# Designing a helical minibinder for a Chloroflexota GTP-binding protein

The target is a GTP-binding protein from Chloroflexota, possibly a single domain of it: MRELTKKVCLLGDFYVGKTSLVRRFVEGRFDERYLSSIGVKVDRRVMHVPVDDGDVALTLMLWDLASESDGSPVVPSYYRGASGAILVCDLTRPDTLSAVGRYAERLLATNPEAALVLAANKEDLEEERRVAEDDLAAVAAELQAPIHLTSARTGAGVEELFQQLGMLLLRASRP

The starting design is an 80-residue minibinder: MKSRKRIKELLMELLKIADKYWPLFKTQEQKDVLINWEFKIFEKQFDMREKGVSDEEIEKILKELIKEFEKEMEKLLKKN

Predicted complex (target, then binder):
Amino acid sequence: MRELTKKVCLLGDFYVGKTSLVRRFVEGRFDERYLSSIGVKVDRRVMHVPVDDGDVALTLMLWDLASESDGSPVVPSYYRGASGAILVCDLTRPDTLSAVGRYAERLLATNPEAALVLAANKEDLEEERRVAEDDLAAVAAELQAPIHLTSARTGAGVEELFQQLGMLLLRASRP
Amino acid sequence: MKSRKRIKELLMELLKIADKYWPLFKTQEQKDVLINWEFKIFEKQFDMREKGVSDEEIEKILKELIKEFEKEMEKLLKKN
């Protein structure tokens, strides 16, 4: 069995739900009591990605800046060695989609070959949705980042998001 | 648990040490050595936790690994 470890950054404005998205994937459940105040959280999850010749055991090292917003002190540490990123926006707040391009630009400046996926989070809040599908599609096309509509609360789209990311990370690891 | 909090603090110390050396390295090869050490230490911590190693023993081992990491970074820097 092939084994690989890849660093992935979670990027997005505050309160888009990126920490909850990671917790949902890592433990398979939403844990509303998990509120980190330590500034940076690193989690690990092993996933299996099927390939022609069996499985690859892909270990994701998930880097989340859990509680810090103003004057982030750990920017070099956050991006160092990243192979991919999950860009997270909030479907109820269009400004969080507008911000995704800046986060992607910062990551790609350090890691130009990083694989990107876009999580359009809070899919379950249909009545509060303010982000237009055309705007999502335009940002995804510009960033070449597949879109997944997700909800950390319900789990919708979360497994699909990480499976897509895993496939992209394996393709990027070909010399 | 107090040991778990100290483990997180040690990992933050690791990152601060790495931030000290990162801008001093001139080649990608040197930078890759630093990155591989960070991955090794994070993975070791996760592996020990999954095997049921006590938090106190994990803390002790991390302290030793971080000292070794810093020593190796100094050695690598002297080759500049």

The binder meets the target with two helices. Helix 2 lays Phe42 and Phe46 on a strand surface formed by target Val42, Met61 and Trp63, while Leu15 of helix 1 touches target Trp63 and Ser77. Salt bridges flank this patch: binder Asp19 and Glu38 pair with target Arg80, and binder Asp47 and Glu50 with target Arg44.

Every structure and binding outcome here is predicted, not measured. Each variant is built on the best design so far, the incumbent, and compared with it.

## The central patch and the start of helix 1

Benchmarked against the incumbent, the D19E, F42Y, F46L variant ranks far lower for predicted binding. Originally, Asp19 bonds to target Ser77 and Arg80, and both phenylalanines cover target Val42 and Met61. The variant cannot be placed reliably, so its contacts are unknown and no single mutation can be blamed.

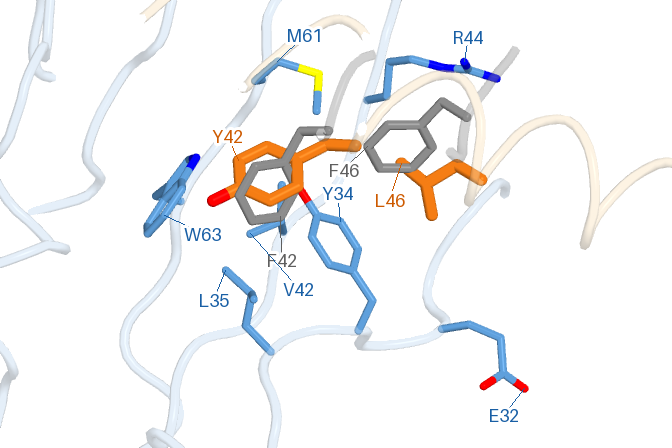
F46L and F42Y near target Val42, Met61 and Trp63, with old side chains gray, new ones orange and target residues blue. The close-ups each come from a single predicted structure, whose polar contacts are dashed; the description keeps to bonds found in a majority of the models.

A quick look at R4E with K8D: the pair seems to help predicted binding greatly. Arg4 has no steady partner, and Lys8 only grazes target Ile38. After the change, Glu4 brushes target Arg33 and Asp8 forms a salt bridge with it. Binder Ile7 and Leu11 also settle against that arginine, although Asp19 loses its hydrogen bond to target Ser77. Replacing positive charges with negative ones probably makes Arg33 easier to approach. Both mutations enter the incumbent.

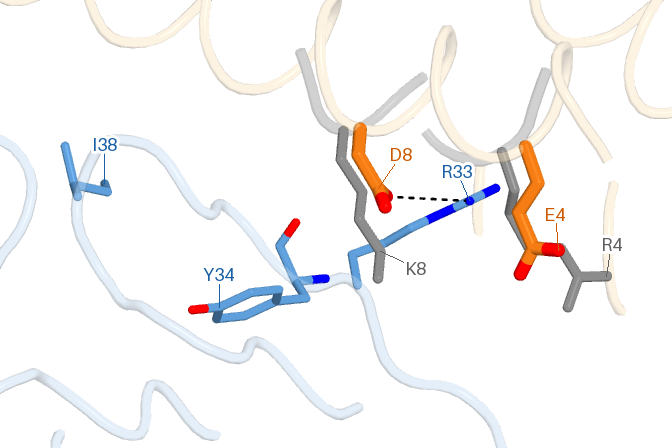
K8D and R4E beside target Arg33, Tyr34 and Ile38.

## The polar rim

Versus the incumbent, E50Q is predicted to bind about equally well. The salt bridge from Glu50 to target Arg44 becomes a hydrogen bond from Gln50. A neutral partner apparently suffices, perhaps because binder Asp47 already supplies a charge. Glu50 stays.

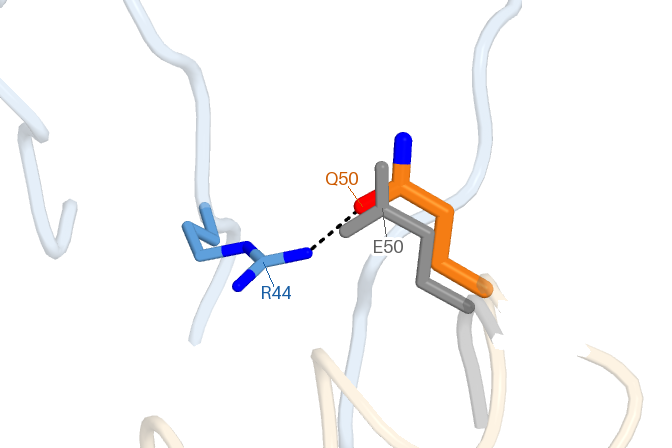
E50Q beside target Arg44.

Next comes D8S, which leaves computed binding essentially unaffected. Serine trades the salt bridge with target Arg33 for a hydrogen bond to the backbone of target Tyr34. The earlier gain therefore seems not to require that bridge, and removing the positive charges may matter more. Asp8 stays.

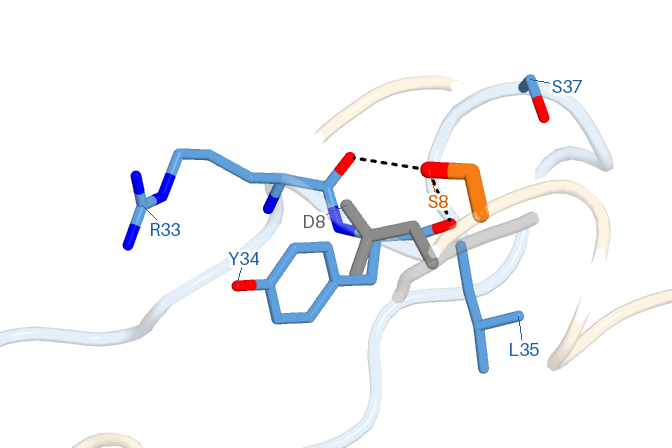
D8S near target Arg33, Tyr34 and Leu35.

## Helix 2 against the strands

The F42P, E43P variant ranks far below the incumbent for predicted binding. Phe42 normally nestles among target Leu35, Val42, Met61 and Trp63, and Glu43 hydrogen-bonds to target Thr5. No dependable binding mode emerges with the prolines. Proline lacks the backbone NH that a helix needs, so the pair probably distorts helix 2 as well as removing a ring.

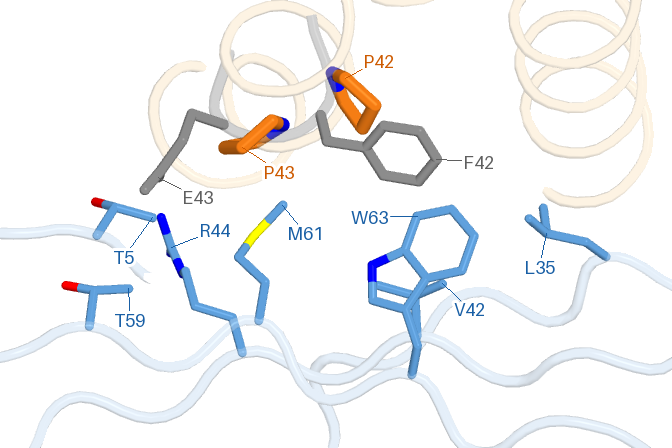
F42P and P43 from E43P, laid onto the earlier design's pose, near target Thr5, Val42, Met61 and Trp63.

F46D seems to hurt predicted binding severely. Phe46 spans target Asp31, Glu32, Arg33, Val42, Arg44 and Met61, whereas Asp46 touches only Arg33. The binder shifts, and Ile7, Asp8 and Leu11 all lose hold of Arg33. This single mutation suggests that the ring anchors the whole arrangement, a job that a short, charged side chain cannot do.

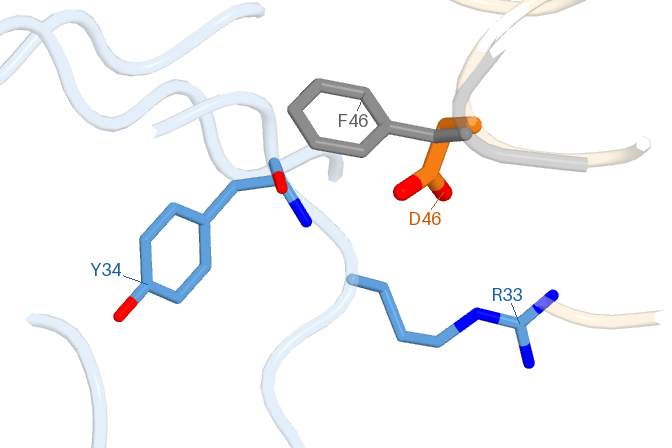
F46D near target Arg33 and Tyr34, with the old binder laid onto the new pose.

W22Q with E43D is expected to bind about as well as the incumbent. Gln22 rests against target Arg80 as the tryptophan does. Asp43 gives up target Thr5 for a salt bridge with Arg44 and contact with Met61. Both positions appear adaptable, but neither mutation is kept.

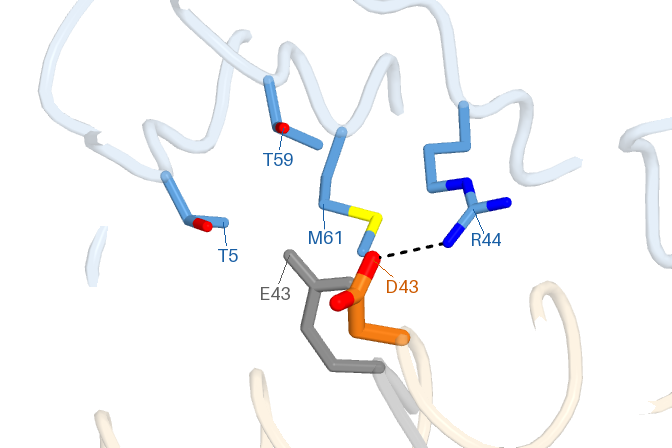
E43D among target Thr5, Arg44 and Met61.

## Helix 1 beside the target loop

With M12L, modelled binding is about unchanged. Met12 lies along target Leu35, Ser36 and Ser37, while leucine touches Leu35 and Ile38. The move toward nonpolar partners brings no clear benefit, and Met12 stays.

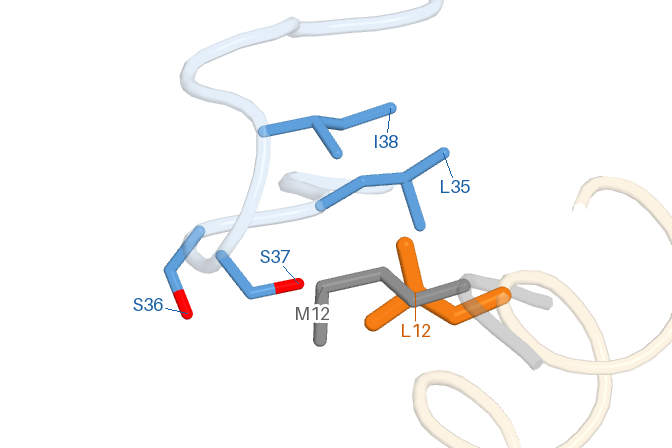
M12L beside target Leu35, Ser36, Ser37 and Ile38.

Benchmarked against the incumbent, M12V ranks higher for predicted binding. Valine also exchanges the target serines for Ile38 while keeping Leu35. Binder Leu11 now reaches target Leu35 and Glu50 pairs with target Arg29, while binder Leu34 and Ile35 leave target Arg80. Because leucine has the same direct partners, those contacts do not explain the gain; the smaller valine may simply fit better. Val12 is carried forward.

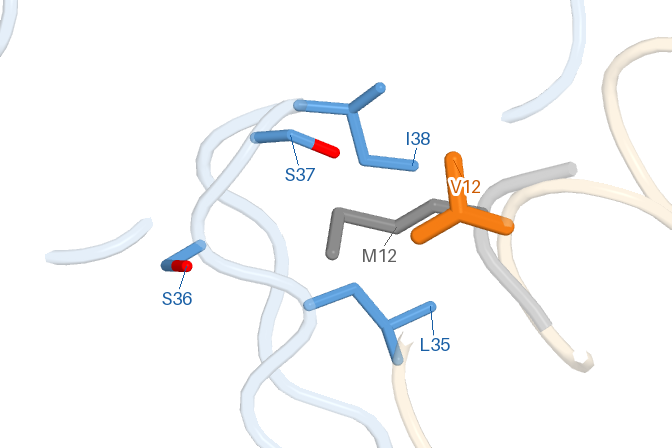
M12V beside target Leu35, Ser36, Ser37 and Ile38.

## Across the two-helix face

The combination D8P, L15H, D47N seems to hurt predicted binding badly. Pro8 loses the bridge to target Arg33 and only skims Tyr34 and Leu35. His15 keeps leucine's partners, target Trp63 and Ser77, and adds Ile38. Asn47 reduces the bridge with target Arg44 to a hydrogen bond. Since serine is tolerated at position 8, helix strain from proline is likelier than the lost bridge to matter there, but any of the mutations could contribute.

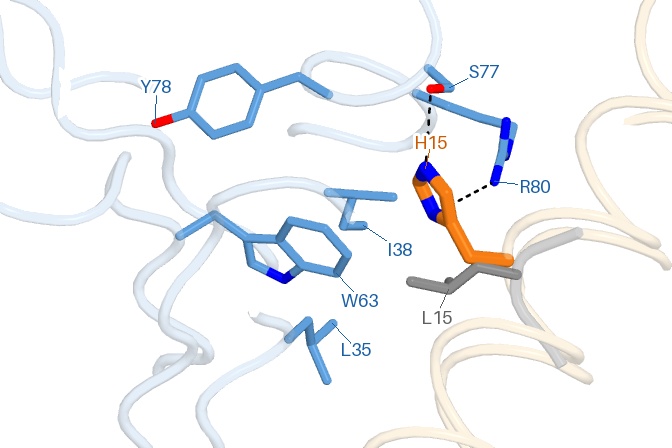
L15H near target Ile38, Trp63 and Ser77.

Versus the incumbent, L11Q, F46Q, D47Y is predicted to bind far worse. Gln11 keeps target Leu35 but loses Arg33. Gln46 leaves target Val42 and Met61, hydrogen-bonding to Asp31 instead, and Tyr47 finds no steady partner in place of target Arg44. The binder shifts, as with F46D, which points toward the missing ring without isolating it.

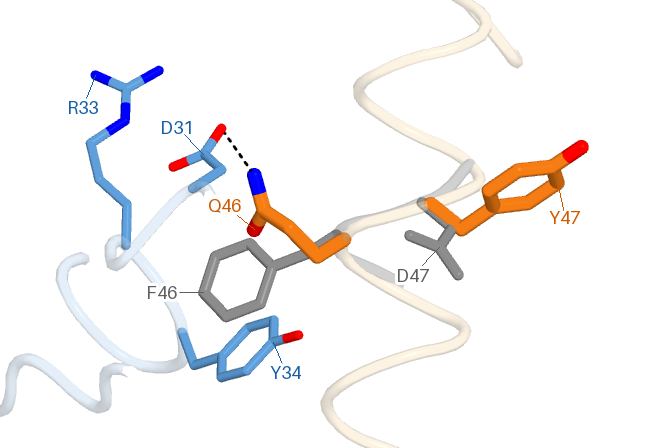
F46Q and D47Y near target Asp31, Arg33 and Tyr34, with the old binder laid onto the new pose.

Now consider L34F, F39D, D47P: computed binding is sharply diminished. Phe34 makes fuller contact with target Arg80 than leucine does. Asp39, however, loses the phenylalanine's contacts with target Thr5 and Lys7, and Pro47 gives up the bridge to target Arg44. A proline next to the Phe46 anchor is a plausible, unproven cause.

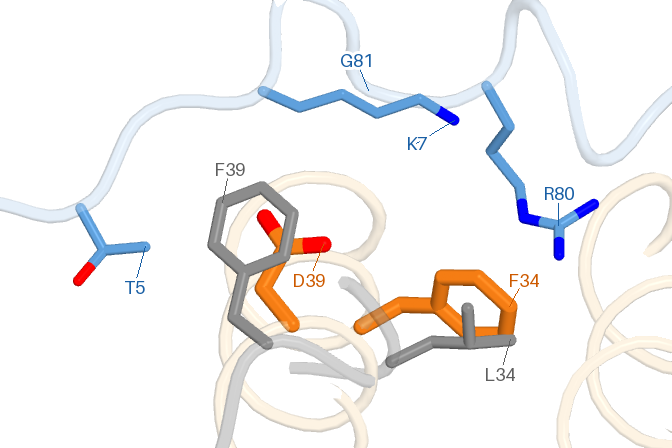
F39D and L34F near target Thr5, Lys7, Arg80 and Gly81.

The I35F, F46D variant ranks far lower than the incumbent for predicted binding. Binder position 35 moves from target Gly81 to Thr5 and Lys7. Asp46 retains only faint contact with target Asp31 and Arg44, and binder Phe42 loses target Trp63. F46D is very costly alone, so we learn mainly that I35F does not rescue it.

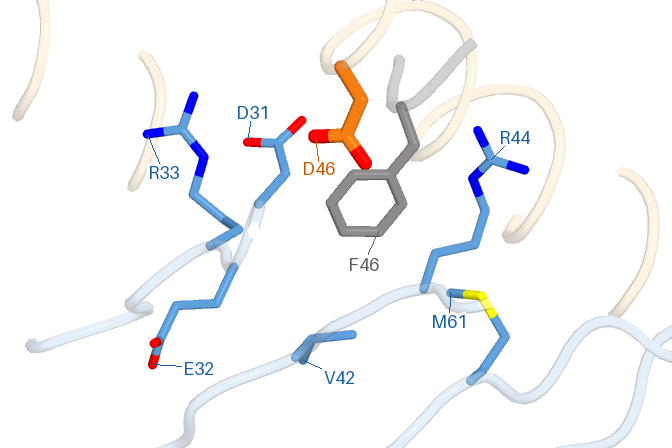
F46D near target Asp31, Val42, Arg44 and Met61.

## The aromatic positions and their neighbors

W22D with F39D seems roughly neutral for predicted binding. Asp22 stays against target Arg80, while Asp39 again loses target Thr5 and Lys7. Elsewhere, binder Arg49 gains a bridge to target Asp31. Both rings appear dispensable, unless opposing effects cancel, which shifts suspicion for the earlier triple mutant toward L34F or D47P. The incumbent stands.

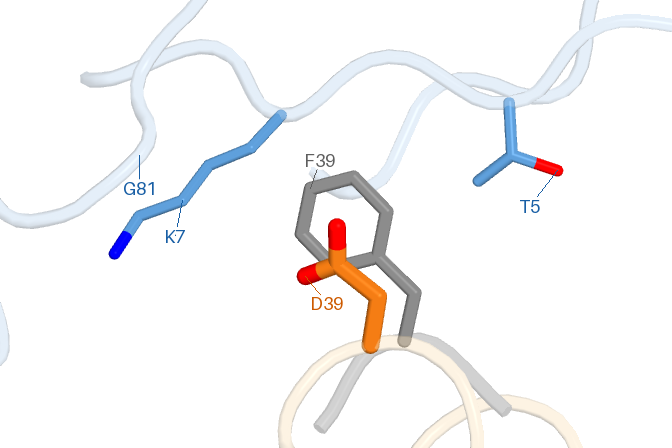
F39D near target Thr5, Lys7 and Gly81.

Versus the incumbent, F42H is predicted to bind worse. Histidine keeps the phenylalanine's contacts with target Met61 and Trp63 but loses Leu35 and Val42. A smaller, more polar ring probably covers this greasy patch less well. Phe42 stays.

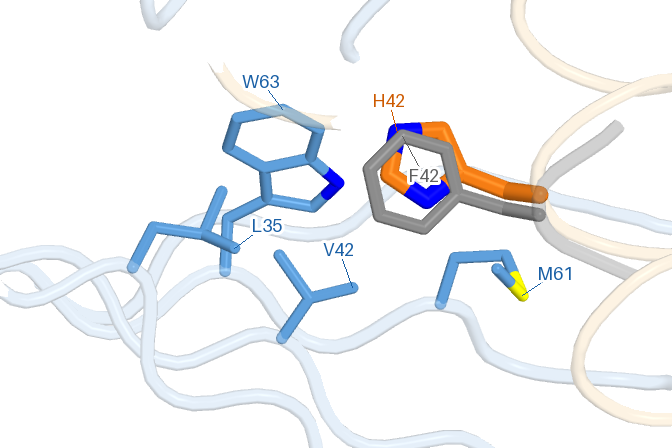
F42H among target Leu35, Val42, Met61 and Trp63.

Here W22D, E43L, I61V is examined, and modelled binding is enhanced. Asp22 takes the tryptophan's place against target Arg80. Leu43 drops glutamate's hydrogen bond to target Thr5 but still touches it and reaches Met61. Binder position 61, in helix 3, makes no steady target contact as either residue. Leu43 may extend the nonpolar patch, though no variant tests it alone. All three mutations are kept.

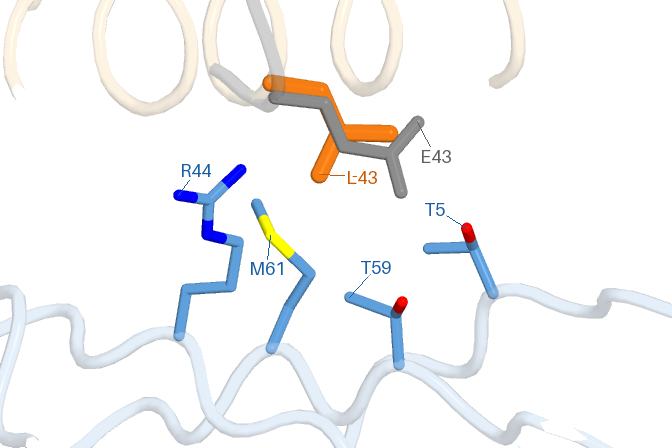
E43L near target Thr5, Arg44, Thr59 and Met61.

## What the target wants

The best design carries R4E, K8D, M12V, W22D, E43L and I61V. It ranks far above the start for predicted binding, with a confidently modelled interface.

Its sequence is: MKSEKRIDELLVELLKIADKYDPLFKTQEQKDVLINWEFKIFLKQFDMREKGVSDEEIEKVLKELIKEFEKEMEKLLKKN

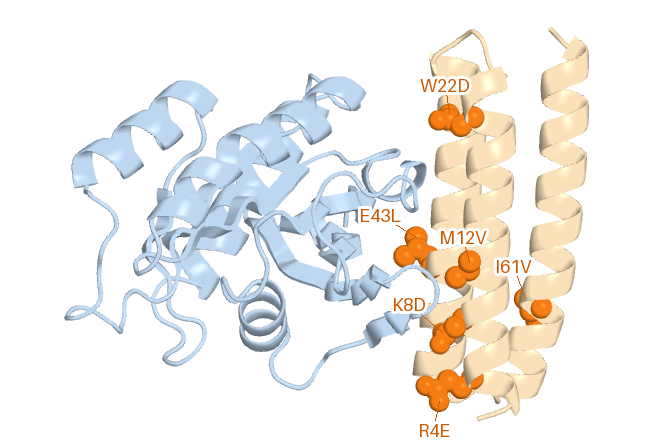
The final complex, with the target pale blue, the binder pale orange and side chains that differ from the start as orange spheres.

The predictions favor phenylalanine at binder positions 42 and 46, covering target Val42 and Met61 and reaching toward Trp63 and Arg33 respectively. Around them, the best model places nonpolar side chains: Leu11 and a compact Val12 by target Leu35, Leu15 on Trp63, and Leu43 on Met61. Of these four, only valine's benefit is isolated.

At the rim, the predictions favor acidic or neutral polar partners for the target's arginines. Binder Glu4 and Asp8 suit the Arg33 region, Asp47 and Glu50 face Arg44, and Asp19 and Glu38 face Arg80. The salt bridges from positions 8 and 50 can each give way to a hydrogen bond, and positions 22 and 39 seem not to need rings.

The computed results argue against polar replacements for the central phenylalanines and against basic residues at positions 4 and 8 together. They also caution against proline in either binding helix, although it appears only alongside other mutations.